Q: A methionine sits on a helix of bacterial cytidine deaminase, in a site that also takes in a neighboring strand and its loop. That enzyme is the target, and the binder is a 66-residue minibinder.

The target sequence is MLINDKVLLQMANDARKNAYCPYSKFPVGAALLCSDGAVFTGVNVENAVNGLSICAERTAIFKAISEGHHDFVKLAVSCASDACRPCGACRQVIFEHAPEIEILMGNPDGSFVRTTIRDLLPEAFERPG

The starting binder is HRVEDMTLNELLLRLLEMLMEERESGGSSGSTATLKRQIEKVIEEAEREGTANRDLVRFAKRRIAA

Modelled complex:
């Protein structure tokens, strides 16, 4: 399957306009590409109780799973920072569902840094079998 | 057969890529109109097949409306 990384990053960037982030004031968007070409977007949805806040990456993954998609190929993340990085909790959730996934960490100018979840979380928690 | 066939969502992603590239290069209104019609047809077919991906279709509709 041939994928336009620009399209995926643009979907993440467009989605982030819908973020609910009154506490951090830092909108993040994500776009999750499945092996069949389906794309699921997500945004951060914050809560006054920090433990109840959900990041953009998790909202995209959980949406995809709830619609029966489990085979994830690529994840684009967009925010105002250079090389927009998933937080540590999000990295563990990403690893759980897609340990080989490629990640596009967006820059504000529309370019990106490419990495993998294994590079971002090299000693991830795993259980056998 | 499956290796050689694109899913409708994969085809939609490809057409969106082509539309973005055409717009960035200053392409003609005629070539972008052709791509928009192709995107519309793929959306309709994906909806009939029951494989339409809601977020991708929503993005595509916004791009062809621009």
């Amino acid at each position: 399957m041939l994928i336009n990384d620009k399209v995926l990053l643009q979907m993440a960037n467009d989605a982030r306009k819908n973020a609910y982030c009154p506490y951090s004031k830092f909108p993040v968007g994500a776009a999750l590409l499945c092996s069949d070409g389906a794309v699921f977007t997500g945004v951060n949805v914050e809560n006054a109780v920090n433990g109840l806040s959900i990041c953009a990456e998790r909202t995209a993954i959980f949406k995809a799973i709830s619609e029966g998609h489990h085979d994830f190929v690529k994840l684009a993340v967009s925010c105002a920072s250079d090389a927009c990085r998933p937080c540590g909790a999000c990295r563990q959730v990403i690893f759980e569902h897609a340990p080989e996934i490629e990640i596009l960490m967006g820059n504000p100018d529309g370019s990106f840094v490419r990495t993998t979840i294994r590079d971002l979380l090299p000693e991830a928690f795993e259980r056998p079998g | 057969h499956r290796v050689e066939d694109m899913t409708l969502n994969e085809l939609l992603l490809r057409l969106l890529e082509m539309l973005m590239e055409e717009r960035e290069s200053g392409g003609s209104s005629g070539s972008t109109a052709t791509l928009k019609r192709q995107i519309e047809k793929v959306i309709e077919e994906a909806e009939r097949e029951g494989t339409a991906n809601r977020d991708l279709v929503r993005f595509a509709k916004r791009r062809i409306a621009a």

How do they meet?

A: Every structure and outcome here is computed from models of the two proteins together, and none is measured. The binder's first helix runs past target K6, V7 and the stretch from D36 to V39. Its third helix faces target M11, that methionine, and reaches T41 and K63.

Q: With the start as the current lead, what do T7K, N9Q, D55L and F59N do?

A: This mutant is predicted to bind far worse. The model cannot place it reliably, so only the old contacts offer clues. Binder D55 hydrogen-bonds to target T41 and forms a salt bridge with K63, which a leucine side chain cannot do. Binder F59 covers target V7, Q10 and M11, a job for which asparagine seems too small and polar. Any of the four mutations could contribute.

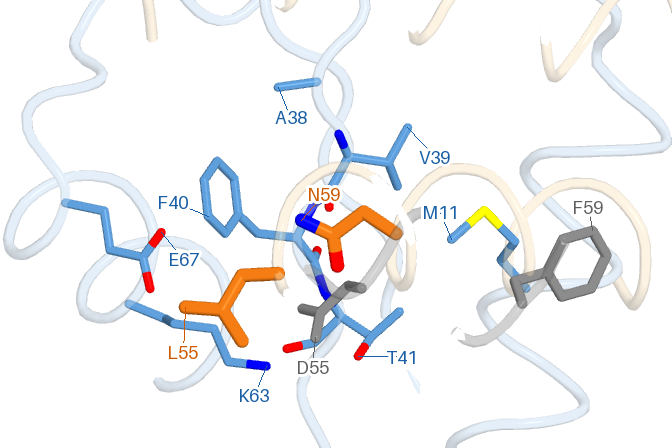
Binder D55L and F59N are overlaid on the earlier pose near target M11, T41 and K63, with old side chains gray, new ones orange and target residues blue. Throughout, dashed lines are the polar contacts of just the one model drawn; a bond that most other predictions lack is treated as absent in the text.

Q: What about T7Y with E17R?

A: The calculation disfavors the pair. In the binder's opening loop, T7 hydrogen-bonds to the backbone of target D36, whereas tyrosine finds no lasting partner. Binder R17 trades contact with target N4 for a backbone hydrogen bond to I3. Binder L13 also loses target V39, so the first helix may sit less snugly.

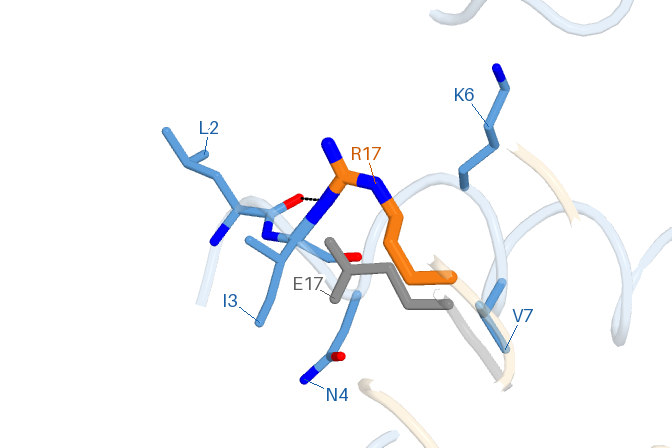
Binder E17R is shown with target I3, N4, K6 and V7.

Q: How do N53M and D55Q fare?

A: They are expected to reduce affinity sharply, and no dependable binding arrangement emerges. Binder N53, in the loop before the third helix, and D55 hydrogen-bond to the target backbone at V39 and T41. Methionine lacks asparagine's amide and glutamine lacks the charge that suits target K63, so the pair probably weakens a polar anchor along the strand.

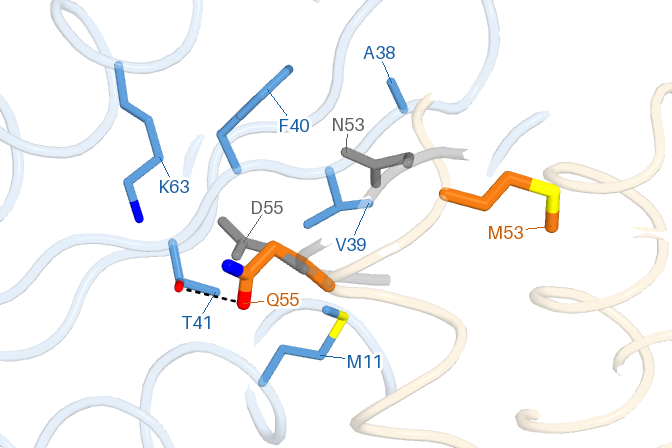
Binder N53M and D55Q appear beside target V39, T41 and K63.

Q: And N9R, R14L, M20D and E24F together?

A: By the model, that mutant is much less likely to bind. Binder R9 gains a salt bridge to target D36, and L14 meets target I3. However, binder M20D gives up packing against target K6 and V7 for a hydrogen bond to Q10, while E24F removes the salt bridge to target K6. Those losses plausibly outweigh the gains.

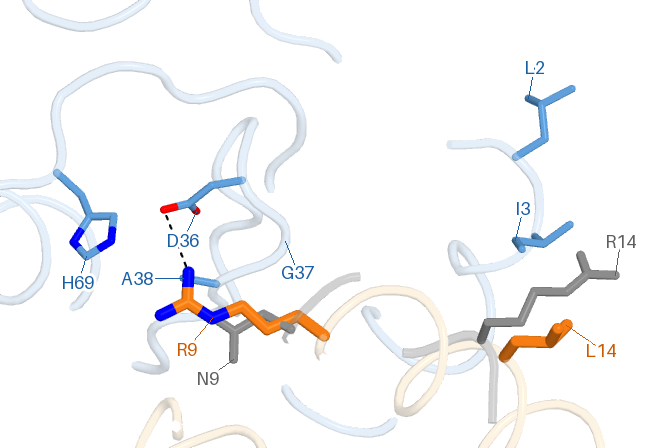
Binder N9R and R14L are drawn with target I3, D36, G37 and A38.

Q: What happens with T7I and F59A?

A: Predicted binding is far worse, with no settled placement on the target. Isoleucine lacks the hydroxyl that binder T7 can offer target D36, and alanine removes the ring lying over target V7, Q10 and M11. Either loss could be responsible.

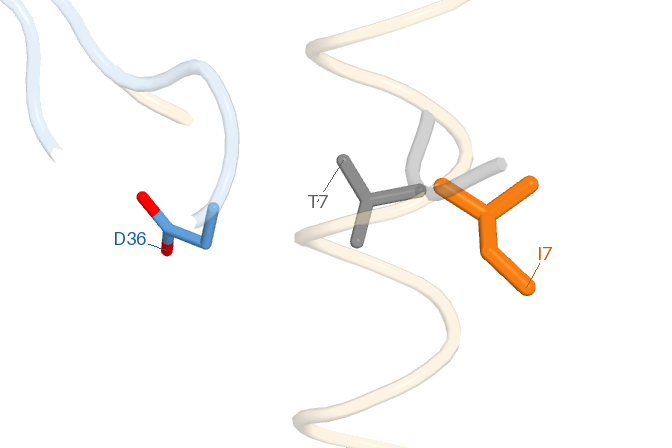
Binder T7I is superimposed on the earlier pose beside target D36.

Q: Suppose the mutations are E17I and F59W?

A: The mutant is predicted to bind worse. Binder I17 rests against target I3, N4 and V7, while W59 keeps the old ring's partners and adds a hydrogen bond to target D14. Elsewhere, though, binder T7 loses its packing against target D36, and binder L13 loses target G37 and V39. Local gains may come at the expense of the wider fit.

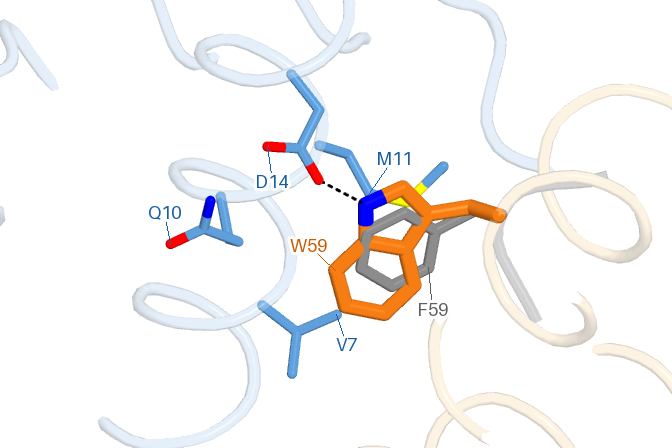
Binder F59W is shown among target V7, Q10, M11 and D14.

Q: What do H1Q and R14V bring?

A: The calculation favors them, and this mutant becomes the current lead. Binder Q1 only grazes target M1, and binder position 14 exchanges a glancing contact with target L2 for one with N4. Such faint contacts do not explain the gain.

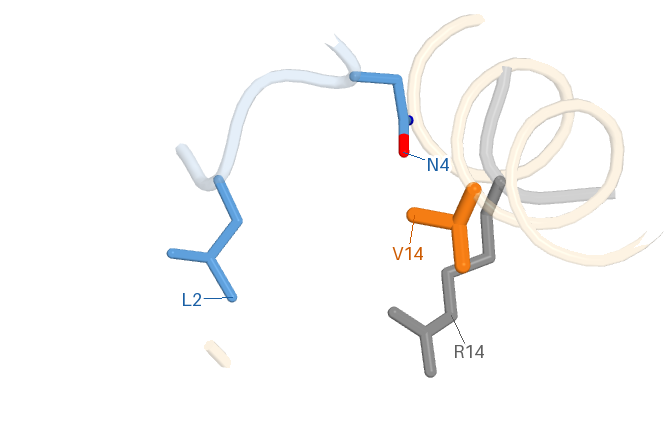
Binder R14V appears with target L2 and N4.

Q: On that lead, how do N9D and E10A do?

A: They are expected to reduce affinity. Binder D9 still lies against target G37 and A38, but A10 hardly reaches target D36, where glutamate makes fuller contact. That loss, or a new negative charge near acidic D36, may be the cost, even though binder E17 gains contacts with target I3 and V7.

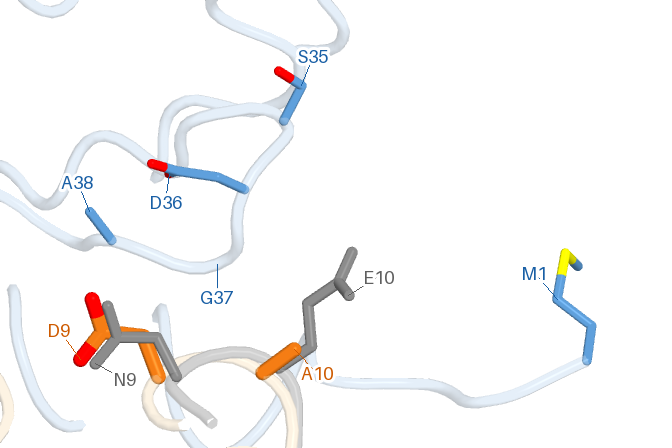
Binder N9D and E10A are shown by target D36, G37 and A38.

Q: What about N53S alone?

A: It is predicted to bind better and joins the current lead. Binder S53 keeps the contact with target A38 and the hydrogen bond to the V39 backbone, though it no longer packs against V39. A shorter polar side chain may make that bond with less crowding.

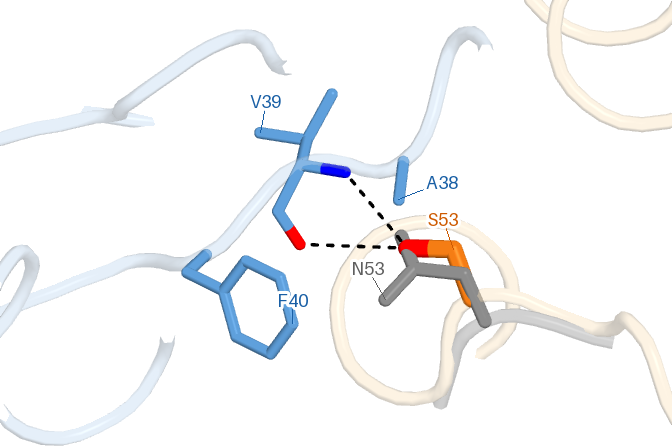
Binder N53S sits beside target A38, V39 and F40.

Q: And S31R?

A: Predicted binding is about the same, so the current lead keeps serine. This position is on the binder's second helix, and neither side chain engages the target steadily. Binder L13 picks up target V39, without evident benefit.

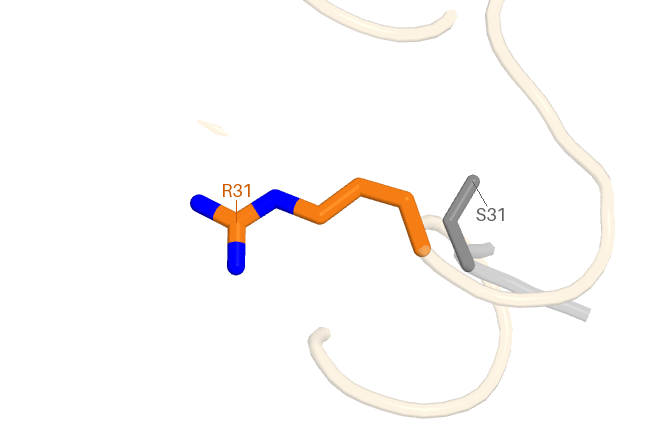
Binder S31R is shown with no target residue near enough to draw.

Q: How does a mutant with E10Q, E24D, R54Y and A66Q compare?

A: It is more likely to bind, by the model, and all four mutations pass into the current lead. Binder Q10 hydrogen-bonds to the backbone of target S35 and stays against D36, where a neutral amide may suit better than an acid. Binder D24 forms a salt bridge with target K6, which E24 only brushes in the preceding lead. Binder Y54 and Q66 have no stable target partners, but no single mutation can be credited.

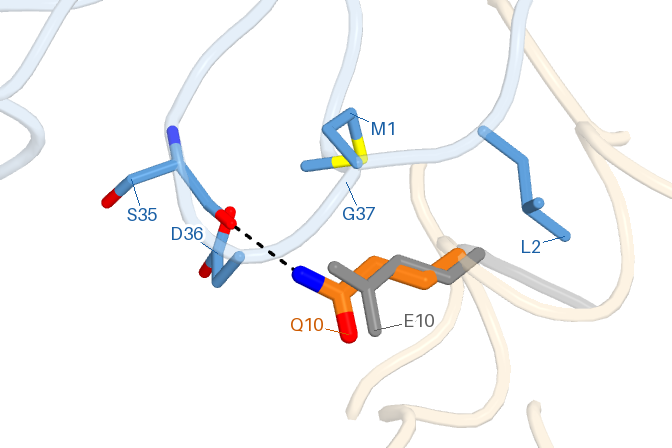
Binder E10Q is drawn with target L2, S35 and D36.

Q: What follows from E17L and F59Q?

A: The calculation strongly disfavors them. In the current lead, binder E17 nestles among target I3, N4, K6 and V7 and hydrogen-bonds to the backbone of the last two, as acids often do at the start of a helix. Leucine retains only packing against I3 and K6. Binder Q59 keeps target M11 and bonds to D14, but loses V7 and Q10. Each swap seems to discard chemistry that fits its spot.

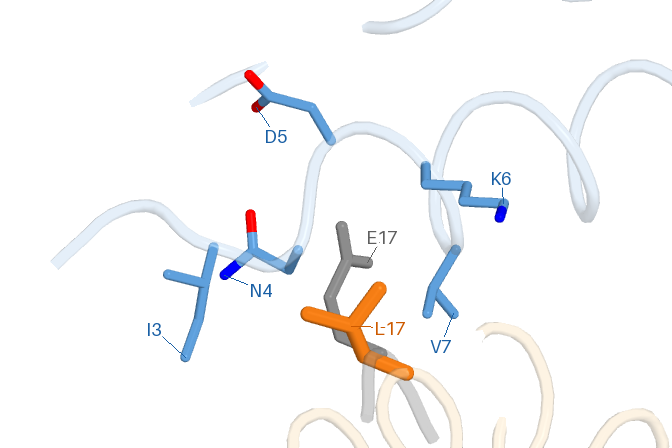
Binder E17L appears with target I3, N4, K6 and V7.

Q: What about Q10E, D24E, S53N and R63Q?

A: This mutant is predicted to bind worse. Three mutations restore starting residues. Binder E10 loses the hydrogen bond to target S35, while E24 still pairs with target K6. Binder N53 regains packing against target V39 as binder L56 loses it, and R63Q drops a faint contact with target Q10. The result fits the earlier gains without isolating a cause.

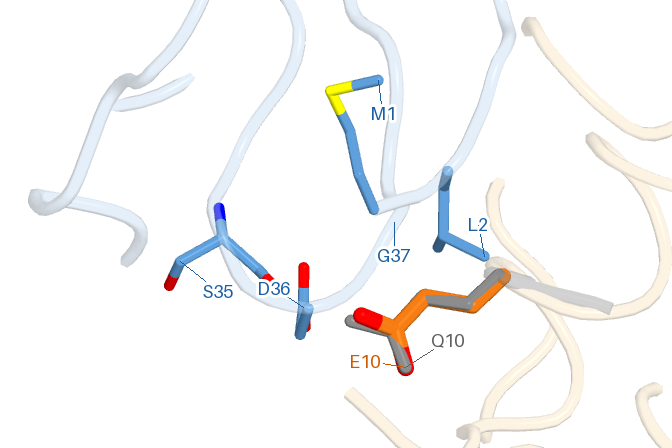
Binder Q10E is shown near target L2, S35 and D36.

Q: And N9V, D24G, F59H and R62H?

A: A large drop in affinity is expected, and the modeled placement is uncertain. Glycine cannot keep binder D24's salt bridge to target K6 and may loosen the helix. Histidine offers target V7 and M11 a smaller, more polar ring than binder F59 does. Binder N9, against target G37, and R62, just reaching target D14, could matter too.

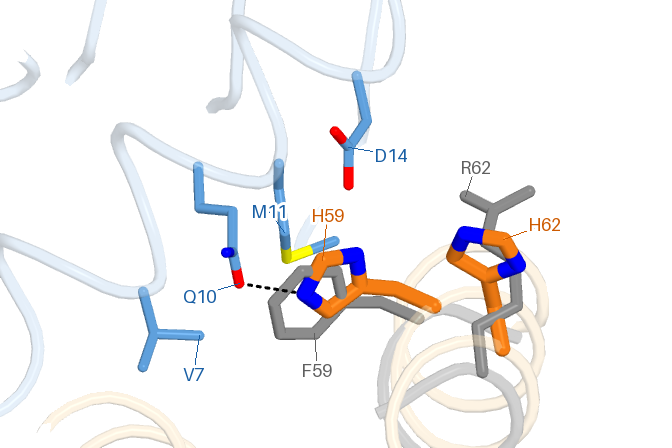
Binder F59H and R62H are drawn with target V7, Q10, M11 and D14.

Q: What does F59K do by itself?

A: It makes binding far less likely, by the model, which finds no convincing complex. Here the effect belongs to binder position 59 alone. A flexible, charged lysine is presumably a poor substitute for a flat, nonpolar ring over target V7, Q10 and M11.

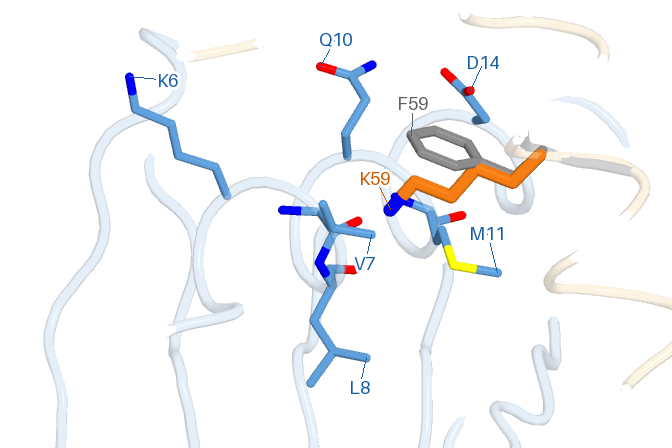
Binder F59K is laid onto the earlier pose near target V7, Q10 and M11.

Q: And F59W by itself?

A: The calculation shows no clear preference, so the current lead keeps phenylalanine. Binder W59 covers the same target residues and also touches and hydrogen-bonds to D14. The patch apparently accepts a larger aromatic ring. That casts suspicion on E17I in the earlier pairing, although the lead has since changed.

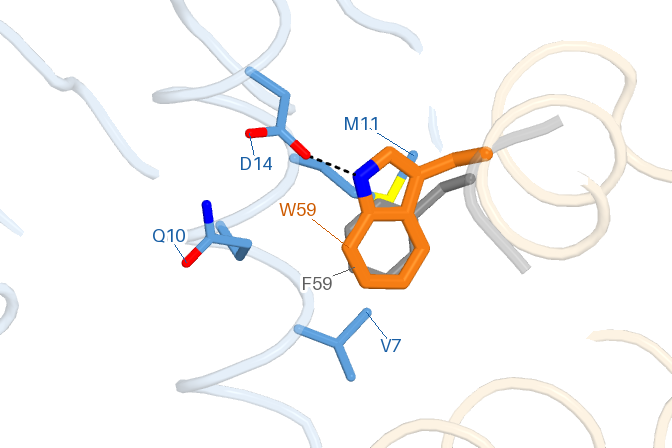
Binder F59W appears against target V7, Q10, M11 and D14.

Q: How do M6F, L16A, D24H and L56V fare?

A: They are predicted to bind far worse, leaving no trustworthy arrangement to inspect. In the current lead, binder L16 meets target V7, and L56 meets target M11 and V39, so shortening both may hollow out the nonpolar center. D24H also removes the acid facing target K6, while binder M6 only skims target L2. Their effects cannot be separated.

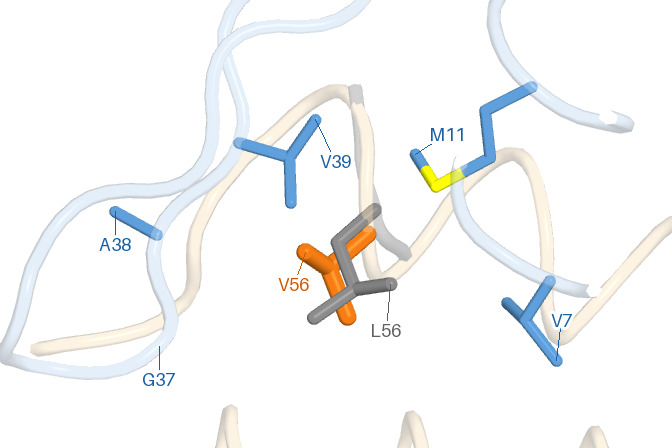
Binder L56V is shown with target V7, M11 and V39.

Q: Which design comes out best overall?

A: The current lead does, carrying H1Q, E10Q, R14V, E24D, N53S, R54Y and A66Q. It is predicted to bind far better than the start, and its interface is modeled with confidence.

Its sequence is QRVEDMTLNQLLLVLLEMLMEERDSGGSSGSTATLKRQIEKVIEEAEREGTASYDLVRFAKRRIAQ

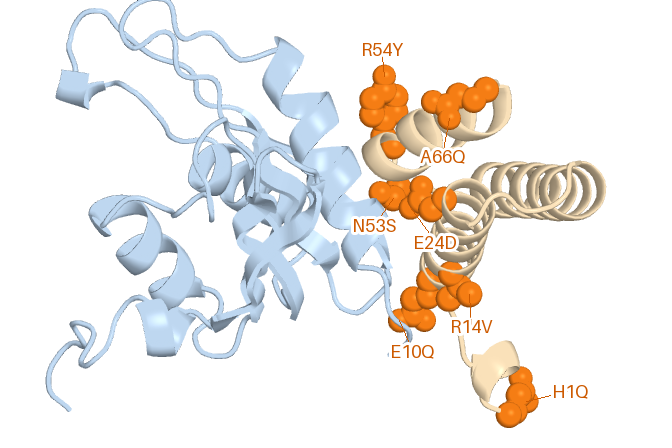
The whole final complex shows the target in pale blue and the binder in pale orange, with side chains that differ from the start as orange spheres.

Q: So what does this target want from a binder?

A: The predictions favor a nonpolar center, with binder L13, L16, M20, L56 and F59 covering target V7, M11 and V39. Position 59 does best with phenylalanine or tryptophan.

Around that center, they favor polar side chains that meet the target's backbone: binder T7 at target D36, Q10 at target S35, E17 at target K6 and V7, a small S53 at target V39, and D55 at target T41. Acids at binder positions 24 and 55 pair with target K6 and K63. Apart from positions 53 and 59, these preferences are inferred from grouped mutations or contacts alone.

The predictions argue against lysine at binder position 59 and, less directly, against small or polar residues there, trimming the central leucines, placing acids beside target D36, or giving up the polar anchors for extra packing.